The target is nitrate reductase from Bacilli, possibly a single domain of it.

Target sequence: MMNSFNYQMISFLLSYPSEELKNMLPELKKEIEETEEDCFKEKVLSFIQEIEGRSLDDWVTHYIEHFDFGKLTNLYVTYLKLGEQRERGLELLKLKKYYEAHGFDVTDKELPDYLPLMLEFCAHVPVEISNELLQMHDKAIAEIHGKLKEQDSFYSLLFDALELTFSAQY

Starting binder: SIEELKKAIDAMSDDELISAYLEIQASGLILPDEEIARYFVRNARAATSRSALEIKDGVPTNDLEDWLKARRAQ

Predicted starting complex, target first:
């Protein structure tokens, strides 16, 4: 069974903050309210409540501080696994080829190891494929999650929702 | 000066900002001035607006409005 709704929702909410996303939050809340997964719903609605209480500028500032300047919370997941190793270029190519083998292309507008992009892919493939991909990167994802909790970032709520989704499929 | 560097960043196209940002992410280069780095990152991130993941037929997979429309049609 595909958890496409959960992965796509997390992908939208974990993407760079935008006026479009902020304006669509009421509609996203309607979709979330219809899910029967109570724990997932609670985590996502709590996250949405946090960003509704902030200006777009405050939300952007928070995102950049944690995901662009927070070295241990980098959303480019092969950076954490390999650091700045010269082999990272090969891993990025492997990911790009992995998506291509399943019918997806990555344009030149993003790197293939950007977590929201990976979750978008997971939303469009069978559960066996999403599990395989996320298991390859589970240590990096868990490290980001733990650091966000230590920093009291409300983004830890999205990673709670991701963990619930991923764990339920094991 | 910082103001001259900000002006240079302001003159960059969206594609130039995105390409430069992704080059920095892929290589792990560190920008030397924190204020300039923040200014650059905010401009580069603001230039990014669409998913880079496409189904081989060329349809974007994460268009929020299209996703909501598809769900409402069900």
């Amino acid at each position: 069974m595909m958890n496409s709704f959960n992965y796509q929702m997390i992908s939208f909410l974990l993407s760079y903050p935008s006026e479009e996303l902020k304006n669509m939050l009421p509609e996203l809340k309607k979709e979330i309210e219809e899910t029967e997964e109570d724990c997932f719903k609670e985590k996502v609605l709590s996250f949405i409540q946090e960003i509704e209480g902030r200006s777009l500028d405050d939300w952007v500032t928070h995102y950049i501080e944690h995901f662009d300047f927070g070295k241990l919370t980098n959303l480019y997941v092969t950076y954490l696994k390999l650091g700045e190793q010269r082999e990272r270029g090969l891993e990025l190519l492997k990911l790009k080829k992995y998506y291509e083998a399943h019918g997806f292309d990555v344009t030149d507008k993003e790197l293939p190891d950007y977590l929201p992009l990976m979750l978008e892919f997971c939303a469009h493939v069978p559960v066996e494929i999403s599990n395989e991909l996320l298991q390859m990167h589970d240590k990096a994802i868990a490290e980001i999650h733990g650091k966000l909790k230590e920093q009291d970032s409300f983004y830890s709520l999205l990673f709670d929702a991701l963990e619930l989704t991923f764990s339920a499929q094991y | 000066s910082i103001e001259e560097l900000k002006k240079a960043i302001d003159a960059m196209s969206d594609d130039e900002l995105i390409s430069a940002y992704l080059e920095i992410q892929a290589s792990g280069l560190i920008l030397p001035d924190e204020e300039i780095a923040r200014y650059f990152v905010r401009n580069a991130r603001a230039a990014t607006s669409r998913s880079a993941l496409e189904i081989k037929d060329g349809v974007p997979t994460n268009d929020l409005e299209d996703w909501l429309k598809a769900r409402r049609a069900q």

All structures and binding changes here are computer predictions, not lab measurements.

## Round 1: E65K

Glu65, in the binder's fourth helix, sits near the target's Glu20. With E65K, computed binding goes up, and this design becomes the current lead. Lys65 rests against Glu20, so the likely benefit is relief from repulsion between negative charges.

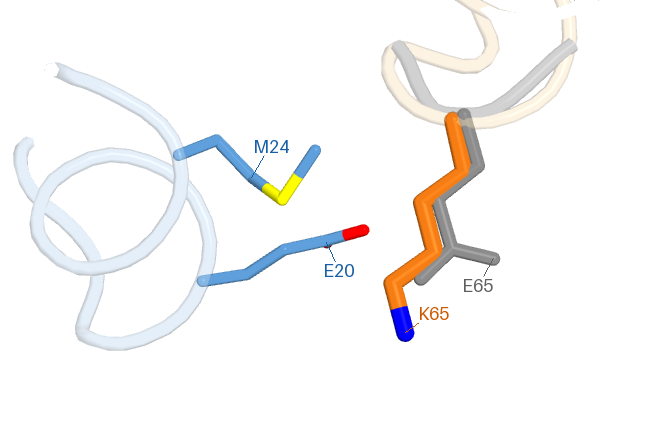
E65K beside target Glu20 and Met24, with the old side chain in gray, the new one in orange and target residues in blue. Each close-up shows one of several predicted models, with close polar atoms joined by dashes; the text counts only contacts that most of the models share.

## Round 2: L22K and E54Q

Binder Leu22, in helix 2, touches target Lys109, Glu110 and Leu111. Binder Glu54, in the loop before helix 4, touches target Thr107 and shares a backbone hydrogen bond with Asp105. The modelled interaction gets weaker, and both mutations are dropped.

Lys22 hydrogen-bonds to the target's Asp108 backbone but leaves Lys109, while Gln54 moves to target Val106 and Leu117. Placing one lysine near another may be costly, though either mutation could be responsible.

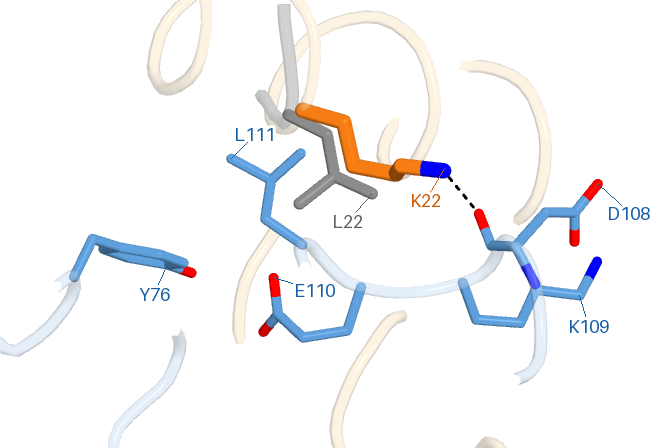
L22K with target Asp108, Lys109, Glu110 and Leu111.

## Round 3: L31I and L53F

Both mutations fall in binder loops. Leu31 grazes target Phe69, while Leu53 nestles among target Tyr99, Phe104, Leu117, Glu120 and Phe121. Computed binding goes down, so the current lead stands.

Ile31 has no lasting contact, and Phe53 only brushes target Glu120. The rigid ring may fit this largely hydrophobic patch poorly, but its effect is not isolated.

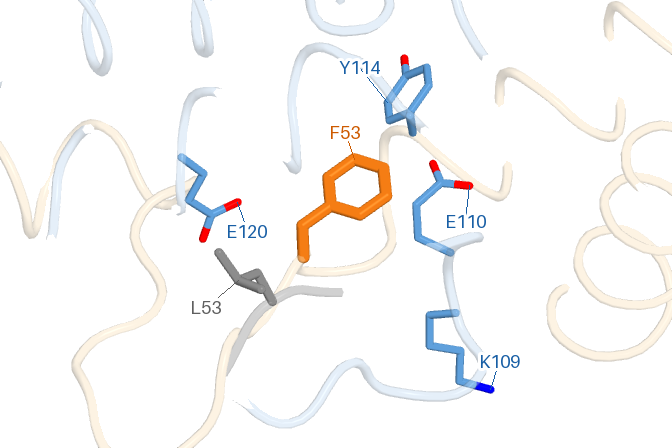
L53F with target Lys109, Glu110, Tyr114 and Glu120, the old binder overlaid on the new pose.

## Round 4: A26Y and K56E

Ala26 in binder helix 2 touches target Leu111, and the binder loop's Lys56 forms a backbone hydrogen bond with target Gly103. The pair weakens the modelled interaction and is set aside.

Tyr26 reaches target Arg88, Gly89 and Leu92, but Glu56 loses the bond to Gly103. A looser loop may outweigh whatever the tyrosine adds.

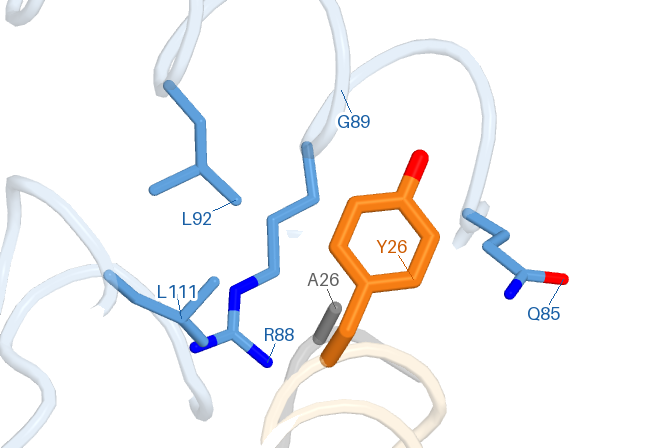
A26Y with target Arg88, Gly89, Leu92 and Leu111.

## Round 5: Q25K and R42K

Binder Gln25, in helix 2, lies against target Tyr76 and bonds through its backbone to Arg88. Binder Arg42, in helix 3, forms a salt bridge with target Asp57, hydrogen-bonds to Thr61 and touches Val60 and Ile64. The modelled interaction gets stronger, and both mutations join the current lead.

Lys25 keeps the old contacts and adds a salt bridge to target Asp68. Lys42 gives up the Thr61 bond. The new charge pair is a plausible explanation, although this round cannot separate the mutations.

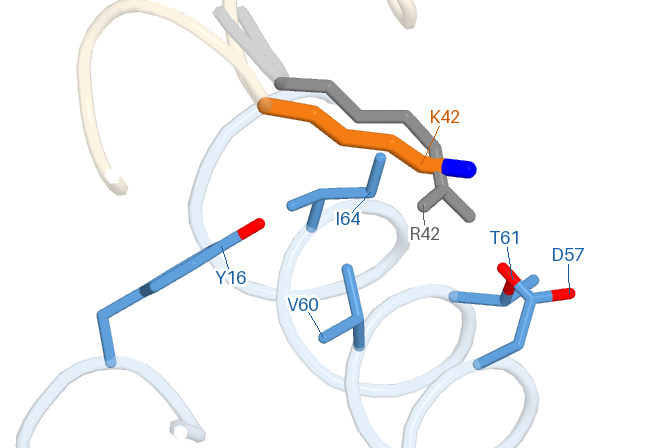
R42K with target Asp57, Val60, Thr61 and Ile64.

## Round 6: E54L and I55Y

In the binder loop, Glu54 pairs its backbone with target Asp105 and touches Thr107, while its neighbor Ile55 contacts target Phe104. Computed binding rises, and both mutations are carried forward.

The loop's contacts shift by one residue. Leu54 now sits among target Val106, Leu117, Glu120 and Phe121, much as binder Leu53 did before. Tyr55 takes over the backbone bond to target Asp105, and Leu53 makes one with target Thr107. The new arrangement probably combines hydrophobic burial and backbone pairing more comfortably.

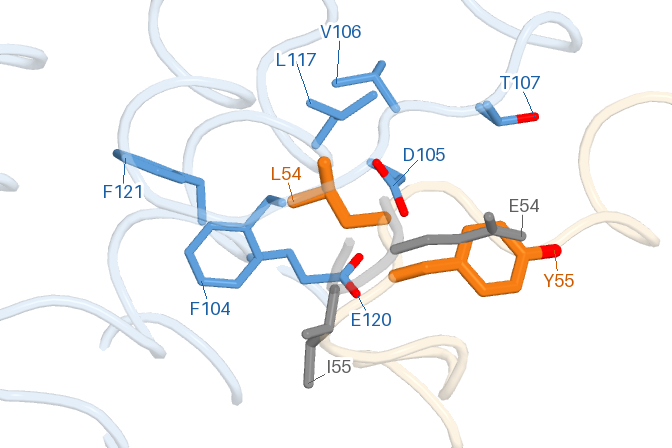
E54L and I55Y with target Phe104, Asp105, Val106, Leu117 and Phe121.

## Round 7: L22I

Binder Leu22 lies along target Lys109 and Glu110. Swapping it for isoleucine leaves computed binding about the same, and the current lead stays. Ile22 keeps both contacts and adds target Leu111, suggesting that either hydrophobic shape serves.

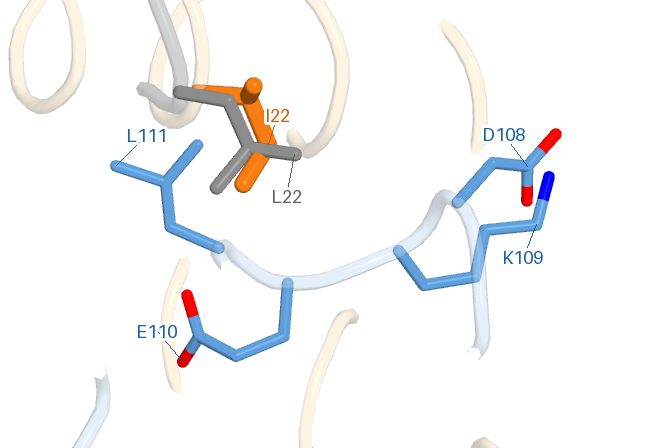
L22I with target Lys109, Glu110 and Leu111.

## Round 8: K42R

This mutation restores the binder's original arginine in place of Lys42, which now touches only target Val60 and Ile64. The modelled interaction hardly changes, so lysine remains.

Arg42 regains the salt bridge to target Asp57 and the hydrogen bond to Thr61, which apparently add little. That points toward Q25K as the useful mutation in round 5.

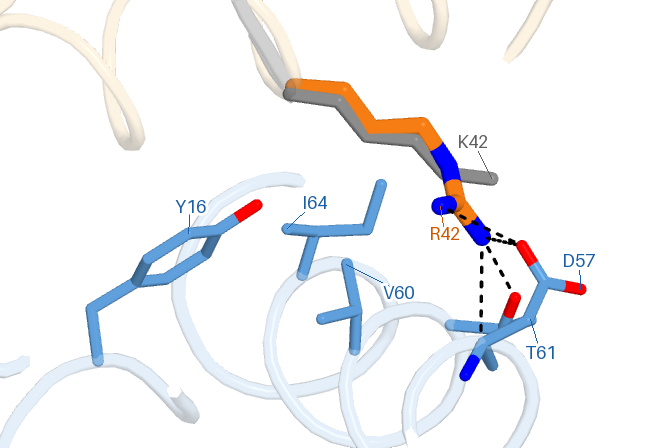
K42R with target Asp57, Val60, Thr61 and Ile64.

## Round 9: L53K

In the shifted loop, binder Leu53 pairs its backbone with target Thr107 and touches Glu110, Tyr114 and Leu117. Computed binding holds steady with lysine, which is not adopted.

Lys53 retains the backbone pairing and the Glu110 contact. With binder Leu54 covering the hydrophobic patch, this side chain seems to matter little.

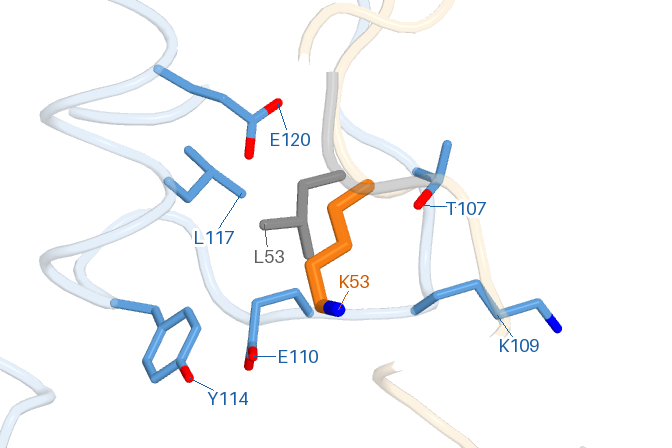
L53K with target Thr107, Glu110, Tyr114 and Leu117.

## Round 10: T61R and L68Y

The binder loop's Thr61 hydrogen-bonds to target Glu120 and touches Phe104 and His124. Leu68, in binder helix 4, meets target Glu27 and Glu31. There is no clear change in the modelled interaction, and neither mutation is kept.

Arg61 loses Glu120, while Tyr68 additionally reaches target Met24. Both sites may be tolerant, or a loss and a gain may cancel.

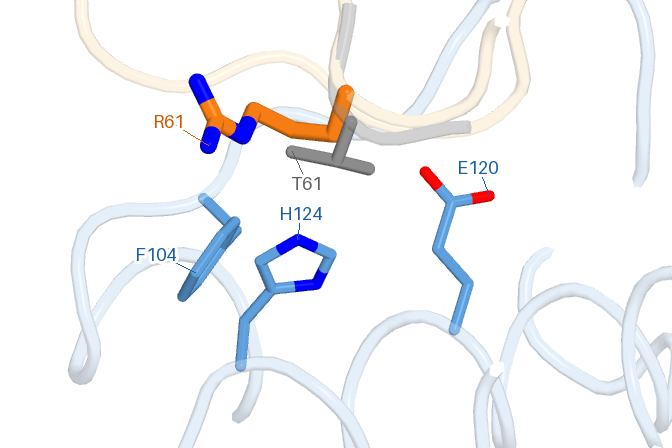
T61R with target Phe104, Glu120 and His124.

## Round 11: D15E

Asp15 in binder helix 2 forms a salt bridge with target Lys109. Lengthening it to glutamate leaves computed binding level and the current lead in place. Glu15 has no stable target contact, so the bridge looks dispensable, as charge pairs exposed to water often are.

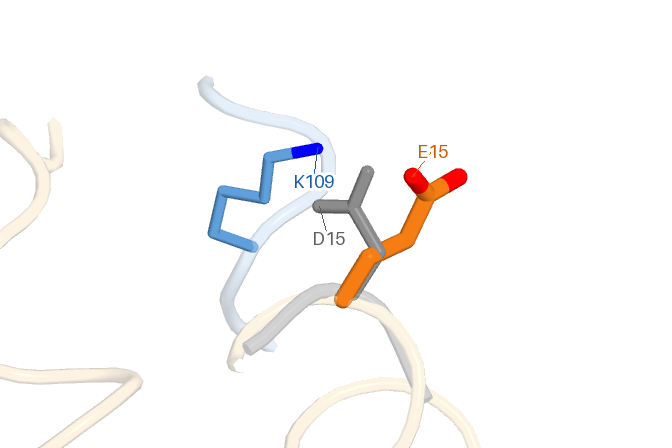
D15E with target Lys109.

## Round 12: L53E

An acid replaces binder Leu53, which contacts target Thr107, Glu110, Tyr114 and Leu117. The modelled interaction is about as strong as before, and leucine stays.

Glu53 sits near the target's negatively charged Glu110 and Glu120, yet preserves the backbone bond to Thr107. That bond may matter more than side-chain charge here.

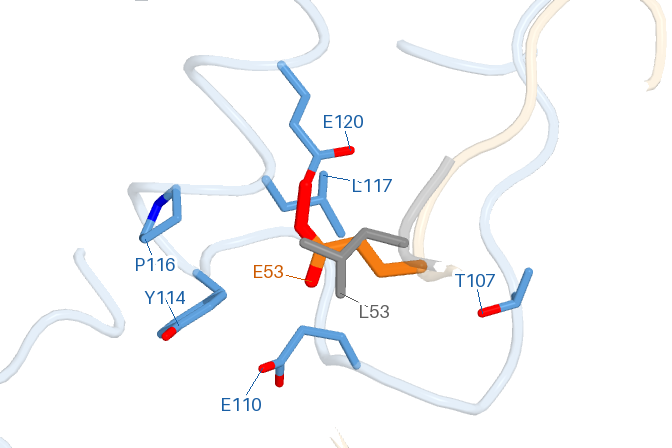
L53E with target Thr107, Glu110, Leu117 and Glu120.

## Round 13: D33Q and L53V

Binder Asp33, in the loop before helix 3, touches target Phe69. Binder Leu53 again starts beside target Thr107, Glu110, Tyr114 and Leu117. Computed binding barely moves, and the current lead is unchanged.

Gln33 still meets Phe69, and Val53 still pairs with the Thr107 backbone. Keeping these contacts probably explains the tolerance.

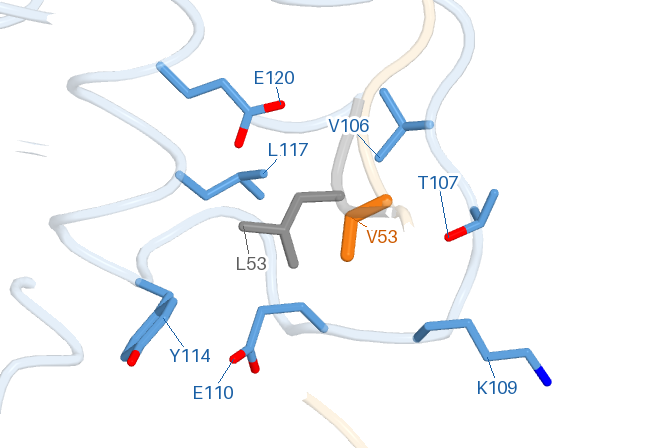
L53V with target Thr107, Lys109, Glu110 and Leu117.

## Round 14: R45I and R71Y

Arg45 in binder helix 3 forms a salt bridge with target Asp68, hydrogen-bonds to Tyr114 and lies against Tyr16 and Tyr63. Arg71 in binder helix 4 touches target Phe5 and forms a salt bridge with Glu31. Replacing both lowers computed binding, so the arginines stay.

Ile45 touches target Tyr16 and Ile64, and Tyr71 keeps the old neighbors, but both salt bridges vanish. Binder Lys25 also switches from target Asp68 to Glu110. Lost charge pairing is a likely cause, with each mutation's share unknown.

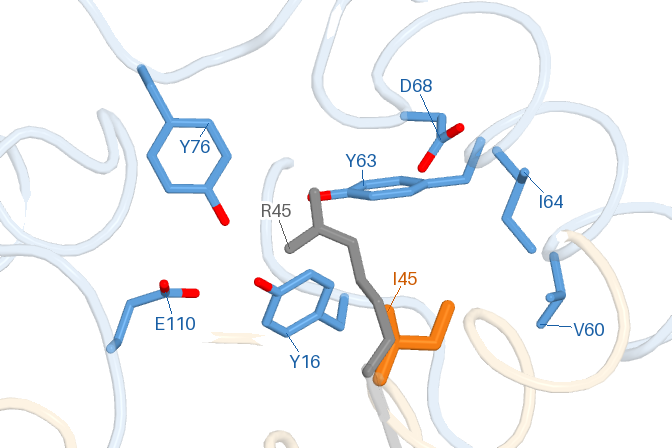
R45I with target Tyr16, Tyr63, Ile64 and Asp68.

## Round 15: R45H and L64F

Binder Arg45, the partner of target Asp68 and Tyr114, now changes along with helix 4's Leu64, which touches target Phe12, Leu21 and Met24. The modelled interaction stays about level, and the pair is not kept.

His45 hydrogen-bonds to Asp68, while Phe64 trades target Leu21 for Glu27 and Leu28. Histidine may partly stand in for arginine, or the larger phenylalanine may offset a loss.

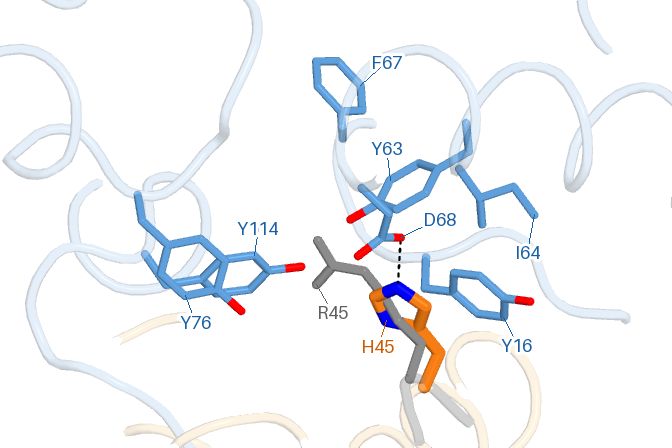
R45H with target Tyr16, Tyr63, Asp68 and Tyr114.

## Round 16: I18E and K42Y

Ile18 in binder helix 2 leans on target Lys109, and binder Lys42 lies over target Val60 and Ile64. Computed binding falls sharply, and both mutations are discarded.

Glu18 gains a salt bridge to Lys109, and Tyr42 adds target Thr61. However, binder Ile30 and Asp33 lose target Phe69, and binder Arg38 loses target Ile64. The bulky ring or the new charge may unsettle the surrounding fit, though the contacts do not clearly explain so large a drop.

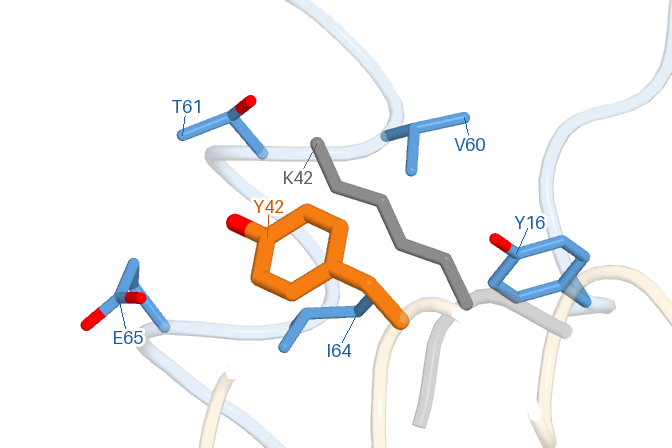
K42Y with target Val60, Thr61 and Ile64.

## Round 17: L54V

Binder Leu54 sits among target Val106, Leu117, Glu120 and Phe121. Trimming it to valine makes little difference to the modelled interaction, so leucine is retained. Val54 touches target Phe104, Leu117 and Glu120, suggesting that a smaller hydrophobic group also suits this patch.

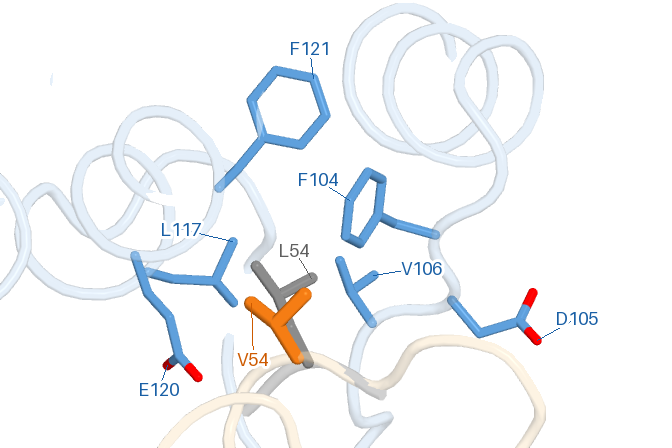
L54V with target Phe104, Val106, Leu117, Glu120 and Phe121.

## Round 18: R45Y and T61I

Binder Arg45 makes polar links to target Asp68 and Tyr114, and binder Thr61 hydrogen-bonds to target Glu120. With both replaced, the modelled interaction gets much weaker, and the current lead stands.

Tyr45 hydrogen-bonds to Asp68 but lacks the salt bridge and the Tyr114 bond. Ile61 keeps its neighbors without the hydrogen bond. Similar losses were tolerated separately in rounds 10 and 15, so the cause may be their combination or the fit of these particular side chains.

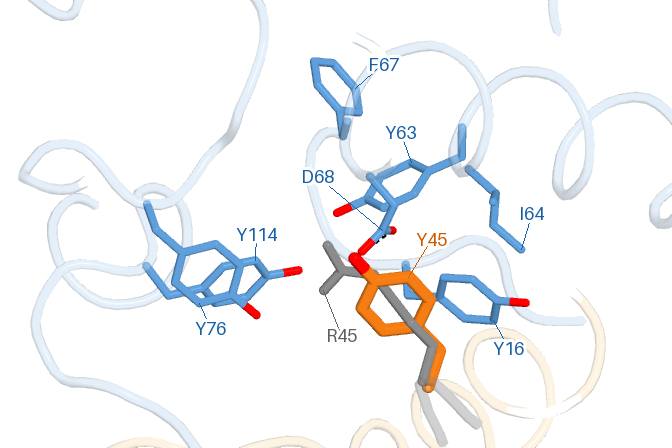
R45Y with target Tyr16, Tyr63, Ile64, Asp68 and Tyr114.

## The final design

The best design comes from round 6 and carries Q25K, R42K, E54L, I55Y and E65K. Its predicted binding is far stronger than the starting binder's, and its interface is modelled with confidence.

Final sequence: SIEELKKAIDAMSDDELISAYLEIKASGLILPDEEIARYFVKNARAATSRSALLYKDGVPTNDLKDWLKARRAQ

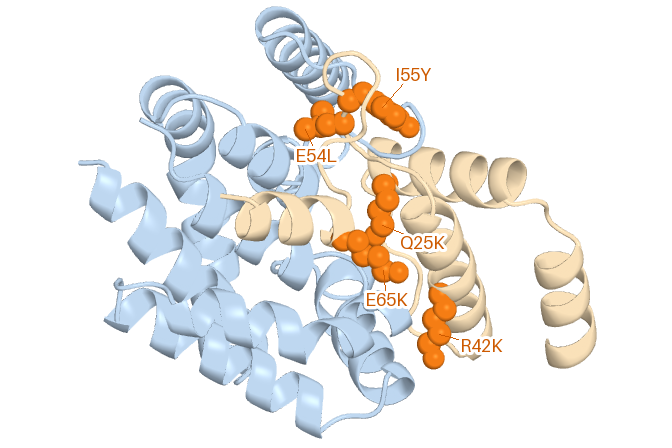
The final complex, with the target in pale blue, the binder in pale orange and mutated side chains as orange spheres.

## What this target wants

In the binder's long loop, the predictions favor leucine or valine at position 54, against the hydrophobic patch around target Leu117. On either side, binder positions 53 and 55 pair their backbones with target Thr107 and Asp105. In this arrangement, position 53 accepts aliphatic or charged side chains.

Near the target's Asp68 and Glu20, the predictions favor positive charge: binder Lys25 and Arg45 for the former, and Lys65 for the latter. Binder helix 4 also sets Leu64 and Trp67 against target Phe12, and Arg71 against target Glu31, though none was tested alone. Extra salt bridges do not always help, and those from binder positions 15 and 42 appear optional.

The clearest thing to avoid is glutamate at binder position 65. Evidence from paired mutations is less certain, but it favors keeping positions 18 and 22 hydrophobic, keeping lysine or arginine rather than tyrosine at 42, and avoiding isoleucine or tyrosine at 45.